The target is a DUF5329 domain-containing protein.

Target sequence: MQKMILPALLLSVFTSAQAITPQADGEVQQLLSFVGKSQCTFIRSGSSYSAKEAQDHLSMKYGKAKDKISSSEDFINEVASKSYLTGKPYSVQCPKTSEQPAKNWLNTELKRLRGAQKS

Starting nanobody, numbered sequentially along its chain: QVQLQESGGGLVQAGGSLRLSCAASGRTVSRYDIGWFRQAPGKEREFVATVSPSGGDTVYADFVKGRFTLSRDNAKNMVYLQMNSLKPEDTAVYYCGAMKYGDLYPLSDEYDYWGQGTQVTVSS

Predicted starting complex, target first:
């Protein structure tokens, strides 16, 4: 009893310390909106999806991963850029551009969001 | 809005083969991952294999060790699990499930729709 109660309470505190912050959650919501408002085609597992479908998919993945990530970089790297099981990268193709990794596309937007916030 | 029905289960001797089928219907079912899980009495559902909407990607649990092959025919809305070299420990109810967003998740609580299951019994 004594030995497990104290360690269990400390483990609960450590689990809470990994929660995503309101600032990072806000950045993720902006990235999801960016996806949904784009005119791009999203490619994963050999299939093409509309921007709205991609937004819905990534929102679902974020909801399931929210307790396991702590930043918008974690969201891009672990959730939005690749398949959970295979690790195969997602791609995006926007009008008048070549297909590129979703990771690169989202990181560019995150950098832009943060640059605009600082100015 | 996805309906799933398994078939092809039965009794087979160890070392034998069975082919399970999952008949899928509903709007946009071709955009779902279809996975196979199994459940022995008193145990949690255990991941067996899953296949992407296109059929281009498959993932298998380690315990199948190349004995099972998962395939998908979107023209017929069918998913097949070919099970070879069956062992008594493969005895279980086998369920197919559908997950909406095609991400090859191995966790049963990620799947939105389930069939009723088909019994596979492997005798020694």
């Amino acid at each position: 009893m004594q030995k497990m109660i104290l360690p269990a309470l400390l483990l609960s505190v450590f689990t809470s310390a990994q929660a995503i912050t309101p600032q990072a959650d806000g950045e993720v919501q902006q990235l999801l909106s960016f996806v949904g408002k784009s005119q791009c085609t999203f490619i994963r597992s050999g299939s093409s999806y509309s921007a709205k479908e991609a937004q819905d998919h990534l929102s679902m993945k974020y909801g399931k991963a929210k307790d396991k990530i702590s930043s918008s970089e974690d969201f891009i790297n672990e959730v939005a850029s690749k398949s959970y099981l295979t690790g195969k990268p997602y791609s995006v193709q926007c009008p008048k551009t070549s297909e590129q990794p979703a990771k690169n596309w989202l990181n560019t937007e995150l950098k832009r969001l943060r640059g605009a916030q600082k100015s | 809005q996805v309906q799933l029905q398994e078939s092809g289960g039965g009794l087979v001797q160890a070392g034998g083969s069975l082919r399970l089928s999952c008949a899928a219907s509903g709007r946009t079912v071709s955009r779902y991952d279809i996975g196979w899980f199994r459940q022995a009495p008193g145990k949690e559902r255990e991941f067996v294999a899953t296949v992407s909407p296109s059929g281009g990607d498959t993932v298998y649990a380690d315990f199948v060790k190349g004995r099972f092959t998962l395939s998908r025919d979107n023209a017929k809305n069918m998913v097949y699990l070919q099970m070879n070299s069956l062992k008594p420990e493969d005895t279980a109810v086998y369920y197919c499930g559908a997950m909406k967003y095609g991400d090859l998740y191995p966790l049963s609580d990620e799947y939105d729709y389930w069939g009723q299951g088909t019994q596979v019994t492997v005798s020694s």

Every structure and binding outcome here comes from computation rather than experiment.

Is the nanobody predicted to bind worse after mutating tyrosine 105 to aspartate in CDR3? The starting design, our reference, has no reliable pose, so its contacts are unknown.

Result: Yes, it is predicted to be worse. This candidate cannot be placed reliably either, leaving the cause open.

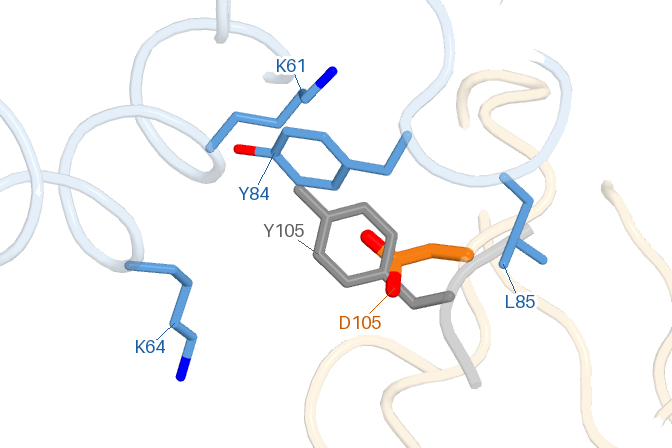
Tyrosine 105 (gray) to aspartate (orange), with target Lys61, Lys64, Tyr84 and Leu85 (blue). These views use one predicted model apiece and draw its polar contacts as dashes; the description keeps to bonds found in a majority of the models.

What does aspartate 103 to tyrosine, also in CDR3, do to predicted affinity?

Result: It reduces it. A negative charge gives way to an aromatic ring, but no dependable pose shows why that matters.

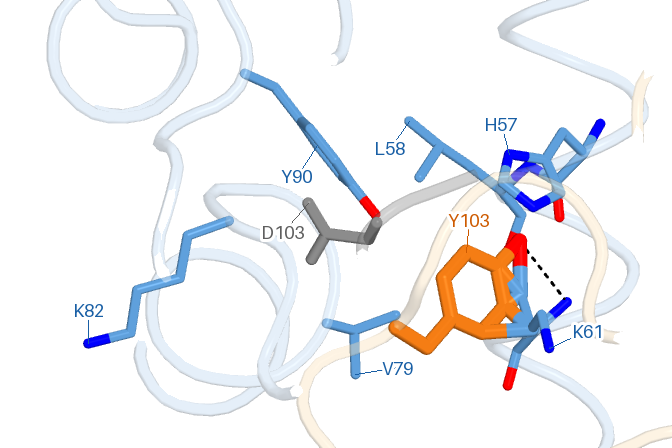
Aspartate 103 to tyrosine, the old binder laid onto the new pose, with target His57, Lys61 and Tyr90.

How does methionine 99 to valine, a shorter, branched side chain in CDR3, look for binding?

Result: Unremarkable, with predicted binding about the same and the pose still uncertain. The reference keeps Met99.

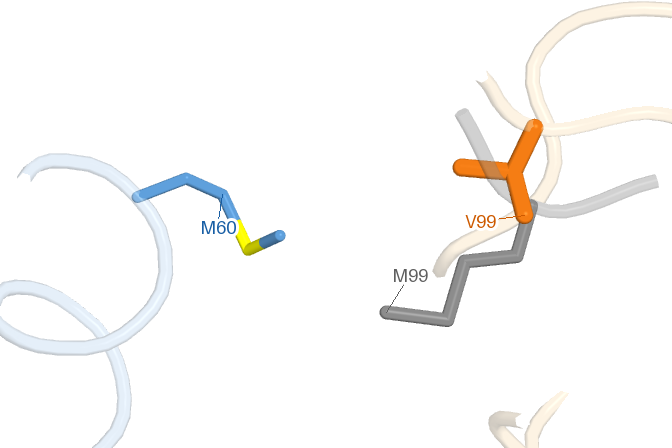
Methionine 99 to valine, with target Met60.

Does modelled binding suffer when CDR3 takes tyrosine 101 to leucine, aspartate 103 to threonine and proline 106 to alanine together?

Result: Yes, it does. With no trustworthy pose and simultaneous mutations, none can be singled out.

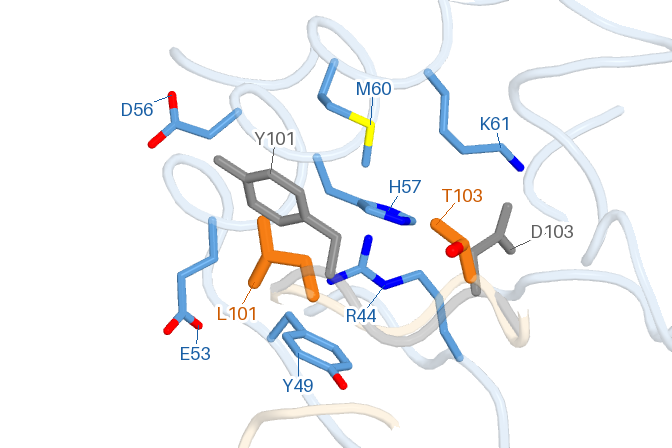
Aspartate 103 to threonine and tyrosine 101 to leucine, with target Arg44, Tyr49, His57 and Lys61.

What happens to expected affinity on changing the binder's tyrosine 105 to arginine?

Result: It falls, and the pose remains unresolved. Both charges fare worse than tyrosine here, suggesting a preference for a neutral or aromatic side chain.

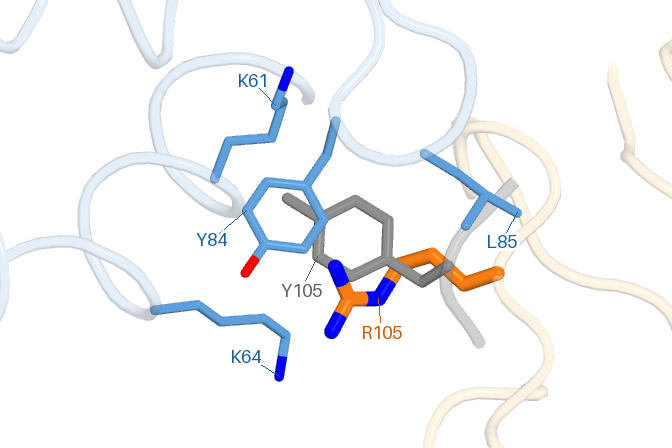
Tyrosine 105 to arginine, with target Lys61, Lys64, Tyr84 and Leu85.

How does arginine 31 to lysine in CDR1 look, combined with tyrosine 101 to glycine and proline 106 to alanine in CDR3?

Result: Computed binding is essentially unchanged, with no reliable contacts to interpret. None of these mutations is kept.

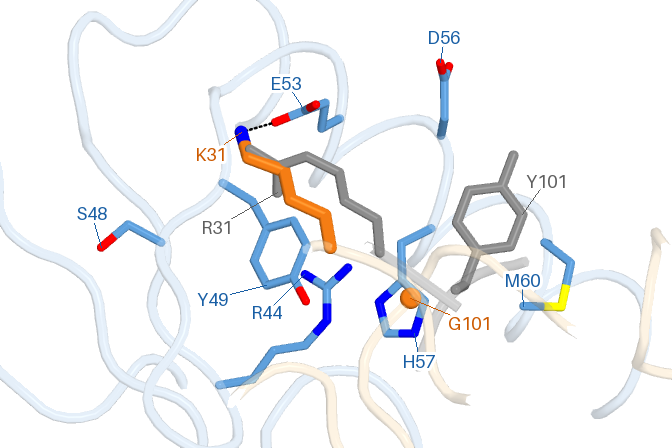
Tyrosine 101 to glycine and arginine 31 to lysine, with target Arg44, Ser48, Tyr49 and Glu53.

Is the candidate with aspartate 57 to arginine, a charge reversal in CDR2, predicted to bind worse than the reference?

Result: Yes, it is. Its placement is too uncertain to explain the loss.

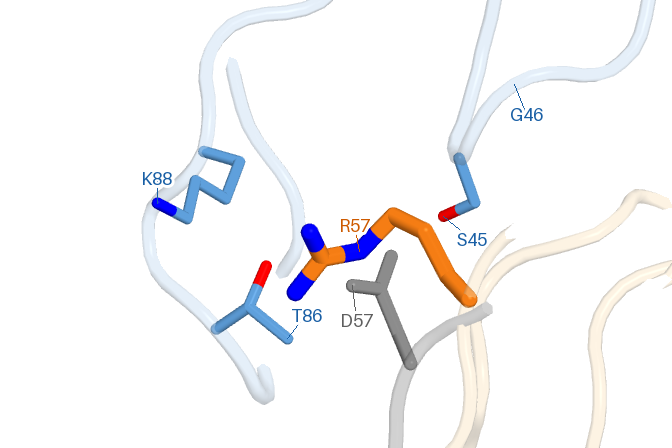
Aspartate 57 to arginine, with target Ser45, Gly46, Thr86 and Lys88.

What does tyrosine 101 to tryptophan in CDR3 do to predicted affinity?

Result: It raises it, and this candidate becomes the reference. A credible pose emerges, with Trp101 resting against target Arg44, Tyr49, Ala54, His57 and Tyr90. Its side chain hydrogen-bonds to His57 and Tyr90, and its backbone also bonds to His57. The broad indole ring probably helps settle the loop where the target's helix and strands meet.

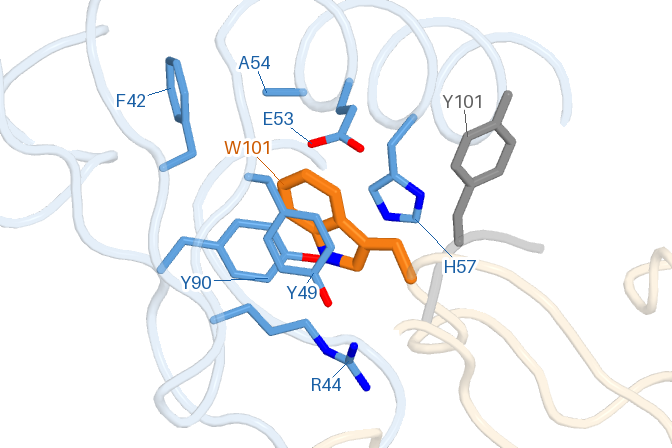
Tyrosine 101 to tryptophan, with target Arg44, Tyr49, Ala54, His57 and Tyr90.

How does glycine 102 to lysine look for binding? This CDR3 glycine only grazes target Arg44 and Leu85.

Result: Very poor; predicted binding deteriorates sharply and the pose becomes uncertain. Beside Trp101, the loop may need glycine's flexibility or lack room for a long side chain.

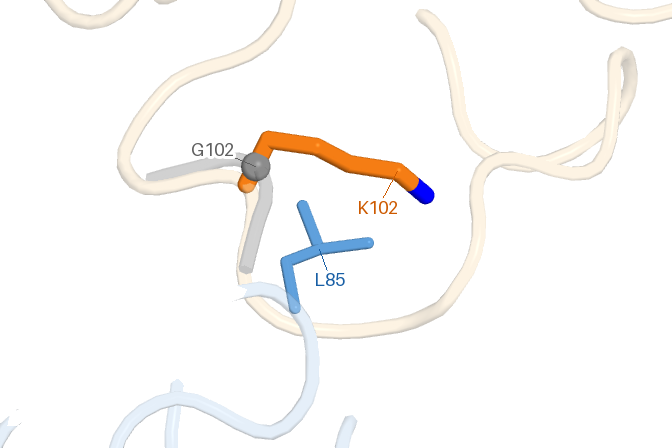
Glycine 102 to lysine, with target Leu85.

Is modelled binding worse with glycine 102 to tyrosine, aspartate 103 to asparagine and glutamate 110 to threonine, all in CDR3? Gly102 brushes target Arg44 and Leu85, and Glu110 brushes Lys64. Asp103 forms a salt bridge with target Lys61, hydrogen-bonds to His57 and Tyr90, lies against Ser83 and Tyr90, and pairs backbones with Tyr84 and Leu85.

Result: Yes, the prediction is far worse, with no dependable pose. Disturbing Asp103's network is a plausible cause, though the other mutations may contribute.

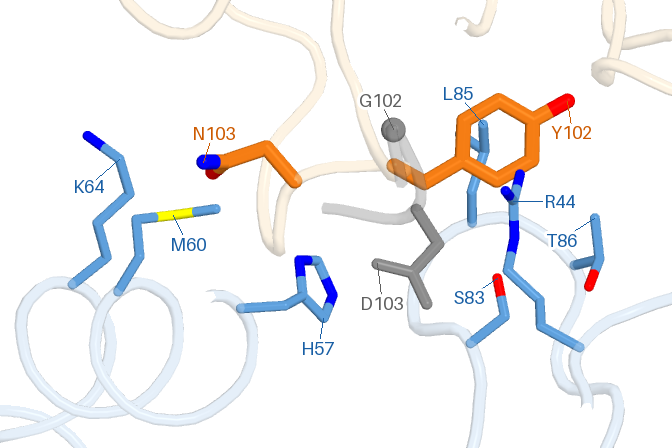
Aspartate 103 to asparagine and glycine 102 to tyrosine, laid onto the earlier pose, with target Arg44, His57, Ser83 and Leu85.

What does aspartate 57 to serine do to expected affinity? The binder's Asp57 hydrogen-bonds to target Ser45, sits against Thr86 and Lys88, and forms a salt bridge with that lysine.

Result: It greatly reduces it, and the binder can no longer be placed reliably. Neither serine nor the earlier arginine can pair with a positive lysine, so the negative charge probably matters.

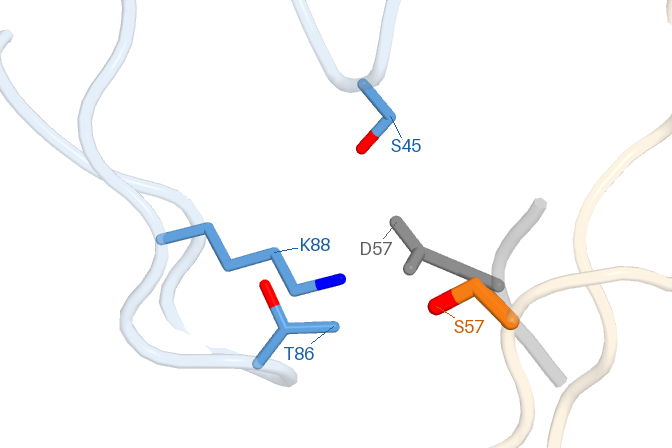
Aspartate 57 to serine, with target Ser45, Thr86 and Lys88.

How does tryptophan 101 to asparagine look? The binder's Trp101 touches target Arg44, Tyr49, Ala54, His57 and Tyr90, hydrogen-bonding to the latter two.

Result: Very promising: predicted binding improves greatly, making this the reference. Asn101 hydrogen-bonds to target Arg44 through both side chain and backbone, and nestles against Glu53 while bonding to its backbone.

The pose also shifts. Binder Ser52 gains a hydrogen bond to the target's Ser45 backbone, and binder Ser54 trades its bond there for bonds to Gly46 and Ser47. Binder Asp33 loses its salt bridge with target Arg44, and Asp57 its bond to Ser45. A compact amide may allow better seating overall, so the gain need not be purely local.

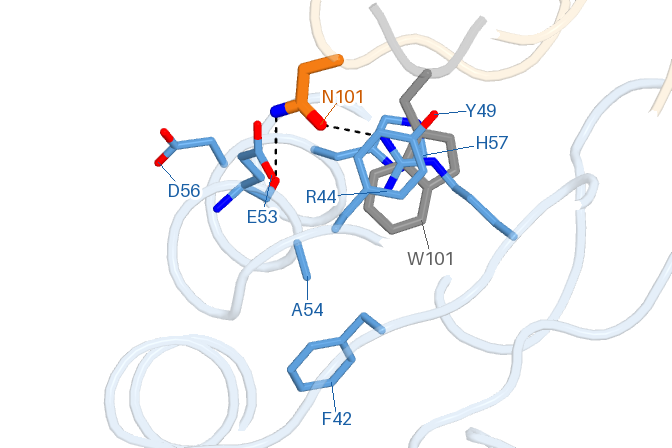
Tryptophan 101 to asparagine, with target Arg44, Tyr49, Glu53 and His57.

Is computed binding worse with proline 53 to aspartate? This CDR2 proline leans on target Ser47.

Result: Yes, it is worse, although Asp53 hydrogen-bonds to target Ser47 and Tyr49, and binder Asp103 and Glu110 gain packing against target Ser83 and Lys64, respectively. Binder Ser54 loses its backbone bond to Ser47. The contacts alone do not explain the decline; proline's rigidity may help shape the loop.

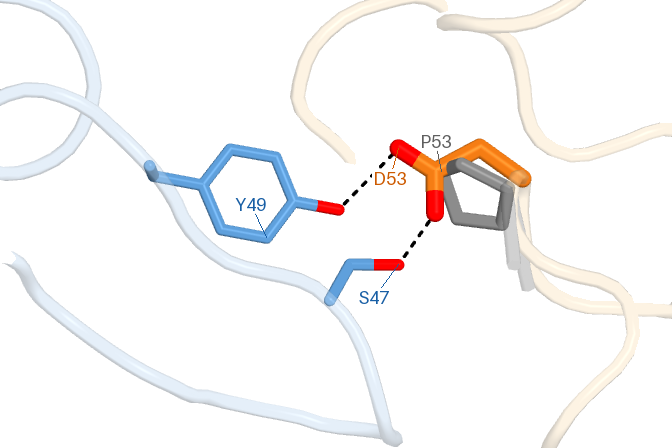
Proline 53 to aspartate, with target Ser47 and Tyr49.

What do serine 52 to lysine, glycine 102 to tyrosine and glutamate 110 to aspartate do to predicted affinity? Ser52, in CDR2, hydrogen-bonds to the target's Ser45 backbone. In CDR3, the Gly102 backbone bonds to target Arg44, and Glu110 forms a salt bridge with Lys64.

Result: They reduce it severely, leaving no credible pose. Added bulk or aspartate's shorter reach could be responsible. Both candidates carrying Tyr102 fare far worse, but neither isolates it.

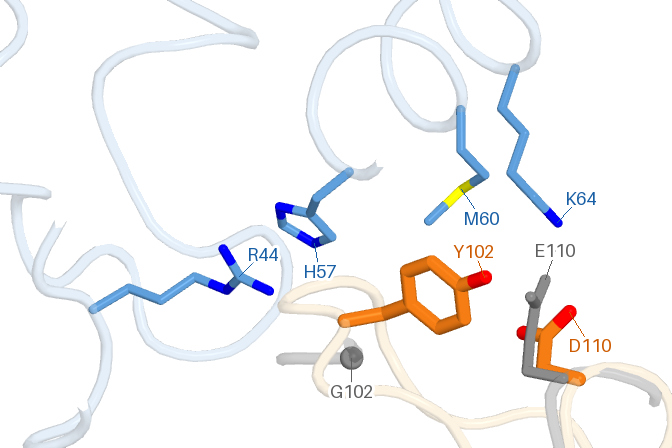
Glycine 102 to tyrosine and glutamate 110 to aspartate, laid onto the earlier pose, with target Arg44, His57, Met60 and Lys64.

How does glycine 56 to serine in CDR2 look alongside glycine 102 to lysine and proline 106 to aspartate in CDR3? Gly56 skims target Ser45, the Gly102 backbone bonds to target Arg44, and Pro106 rests on target Leu85.

Result: Promising: modelled binding improves, and all three mutations are kept. Ser56 hydrogen-bonds to the target's Ser45 backbone, Lys102 lies against Met60 while its backbone bonds to His57, and Asp106 retains the Leu85 contact.

Elsewhere, binder Arg31 gains packing against target Tyr49, and Ser54 and Asp57 regain their bonds to Ser45. Binder Ser52 and Ser54 lose bonds to target Ser45 and Gly46, respectively, and Pro53 its packing against Ser47. No mutation earns sole credit. Since Lys102 alone is strongly disfavored beside Trp101, its acceptance here probably depends on Asn101 or the accompanying mutations.

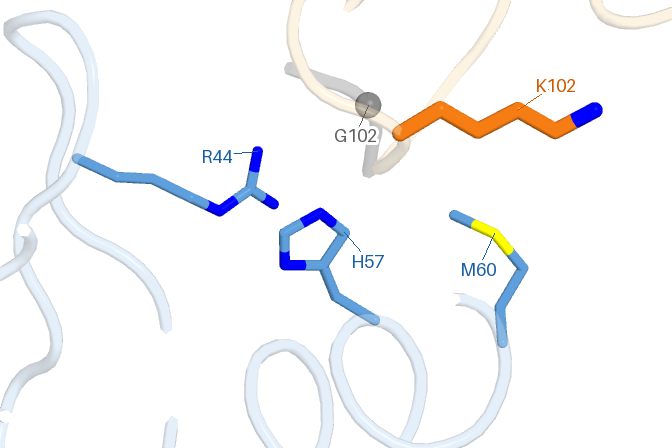
Glycine 102 to lysine, with target Arg44, His57 and Met60.

The best design overall carries glycine 56 to serine, tyrosine 101 to asparagine, glycine 102 to lysine and proline 106 to aspartate. It is predicted to bind far better than the start, with a confidently modelled interface.

Final sequence: QVQLQESGGGLVQAGGSLRLSCAASGRTVSRYDIGWFRQAPGKEREFVATVSPSGSDTVYADFVKGRFTLSRDNAKNMVYLQMNSLKPEDTAVYYCGAMKNKDLYDLSDEYDYWGQGTQVTVSS

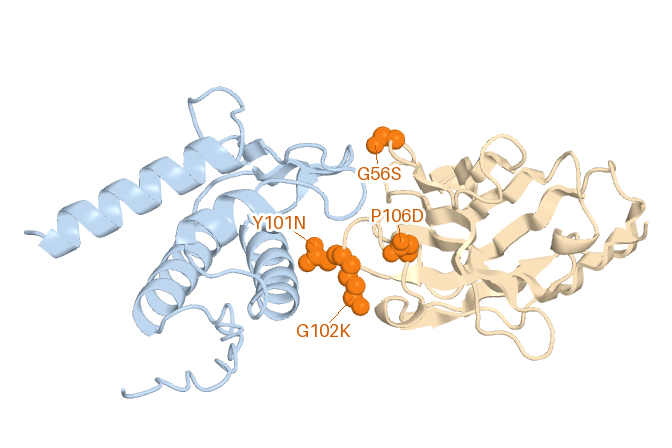
The final complex, target pale blue and binder pale orange, with side chains that differ from the start as orange spheres.

What does this target want from a binder?

The predictions favor a CDR3 that combines polar bonds with nonpolar packing. Asparagine is the best residue tried at 101, bonding to target Arg44 and Glu53. Aspartate suits 103, where it bonds to target Ser45, Ser83 and Tyr90. Aromatic Tyr105 meets target Met60 and Tyr84, Lys102 also reaches Met60, and Val59, Leu104 and Asp106 gather around target Leu85.

In CDR2, the favored arrangement keeps Pro53, with small serines at 54 and 56 bonding to the target's Ser45 backbone and acidic Asp57 facing target Lys88. Binder Arg31 and Glu110 add salt bridges to target Glu53 and Lys64, respectively, though neither is tested alone.

The predictions discourage charge at binder position 105, replacing the aspartates at 57 or 103, aspartate at 53 and, less certainly, tyrosine at 102. Lysine at 102 appears in a favored design only alongside Ser56, Asn101 and Asp106, so these are best kept together.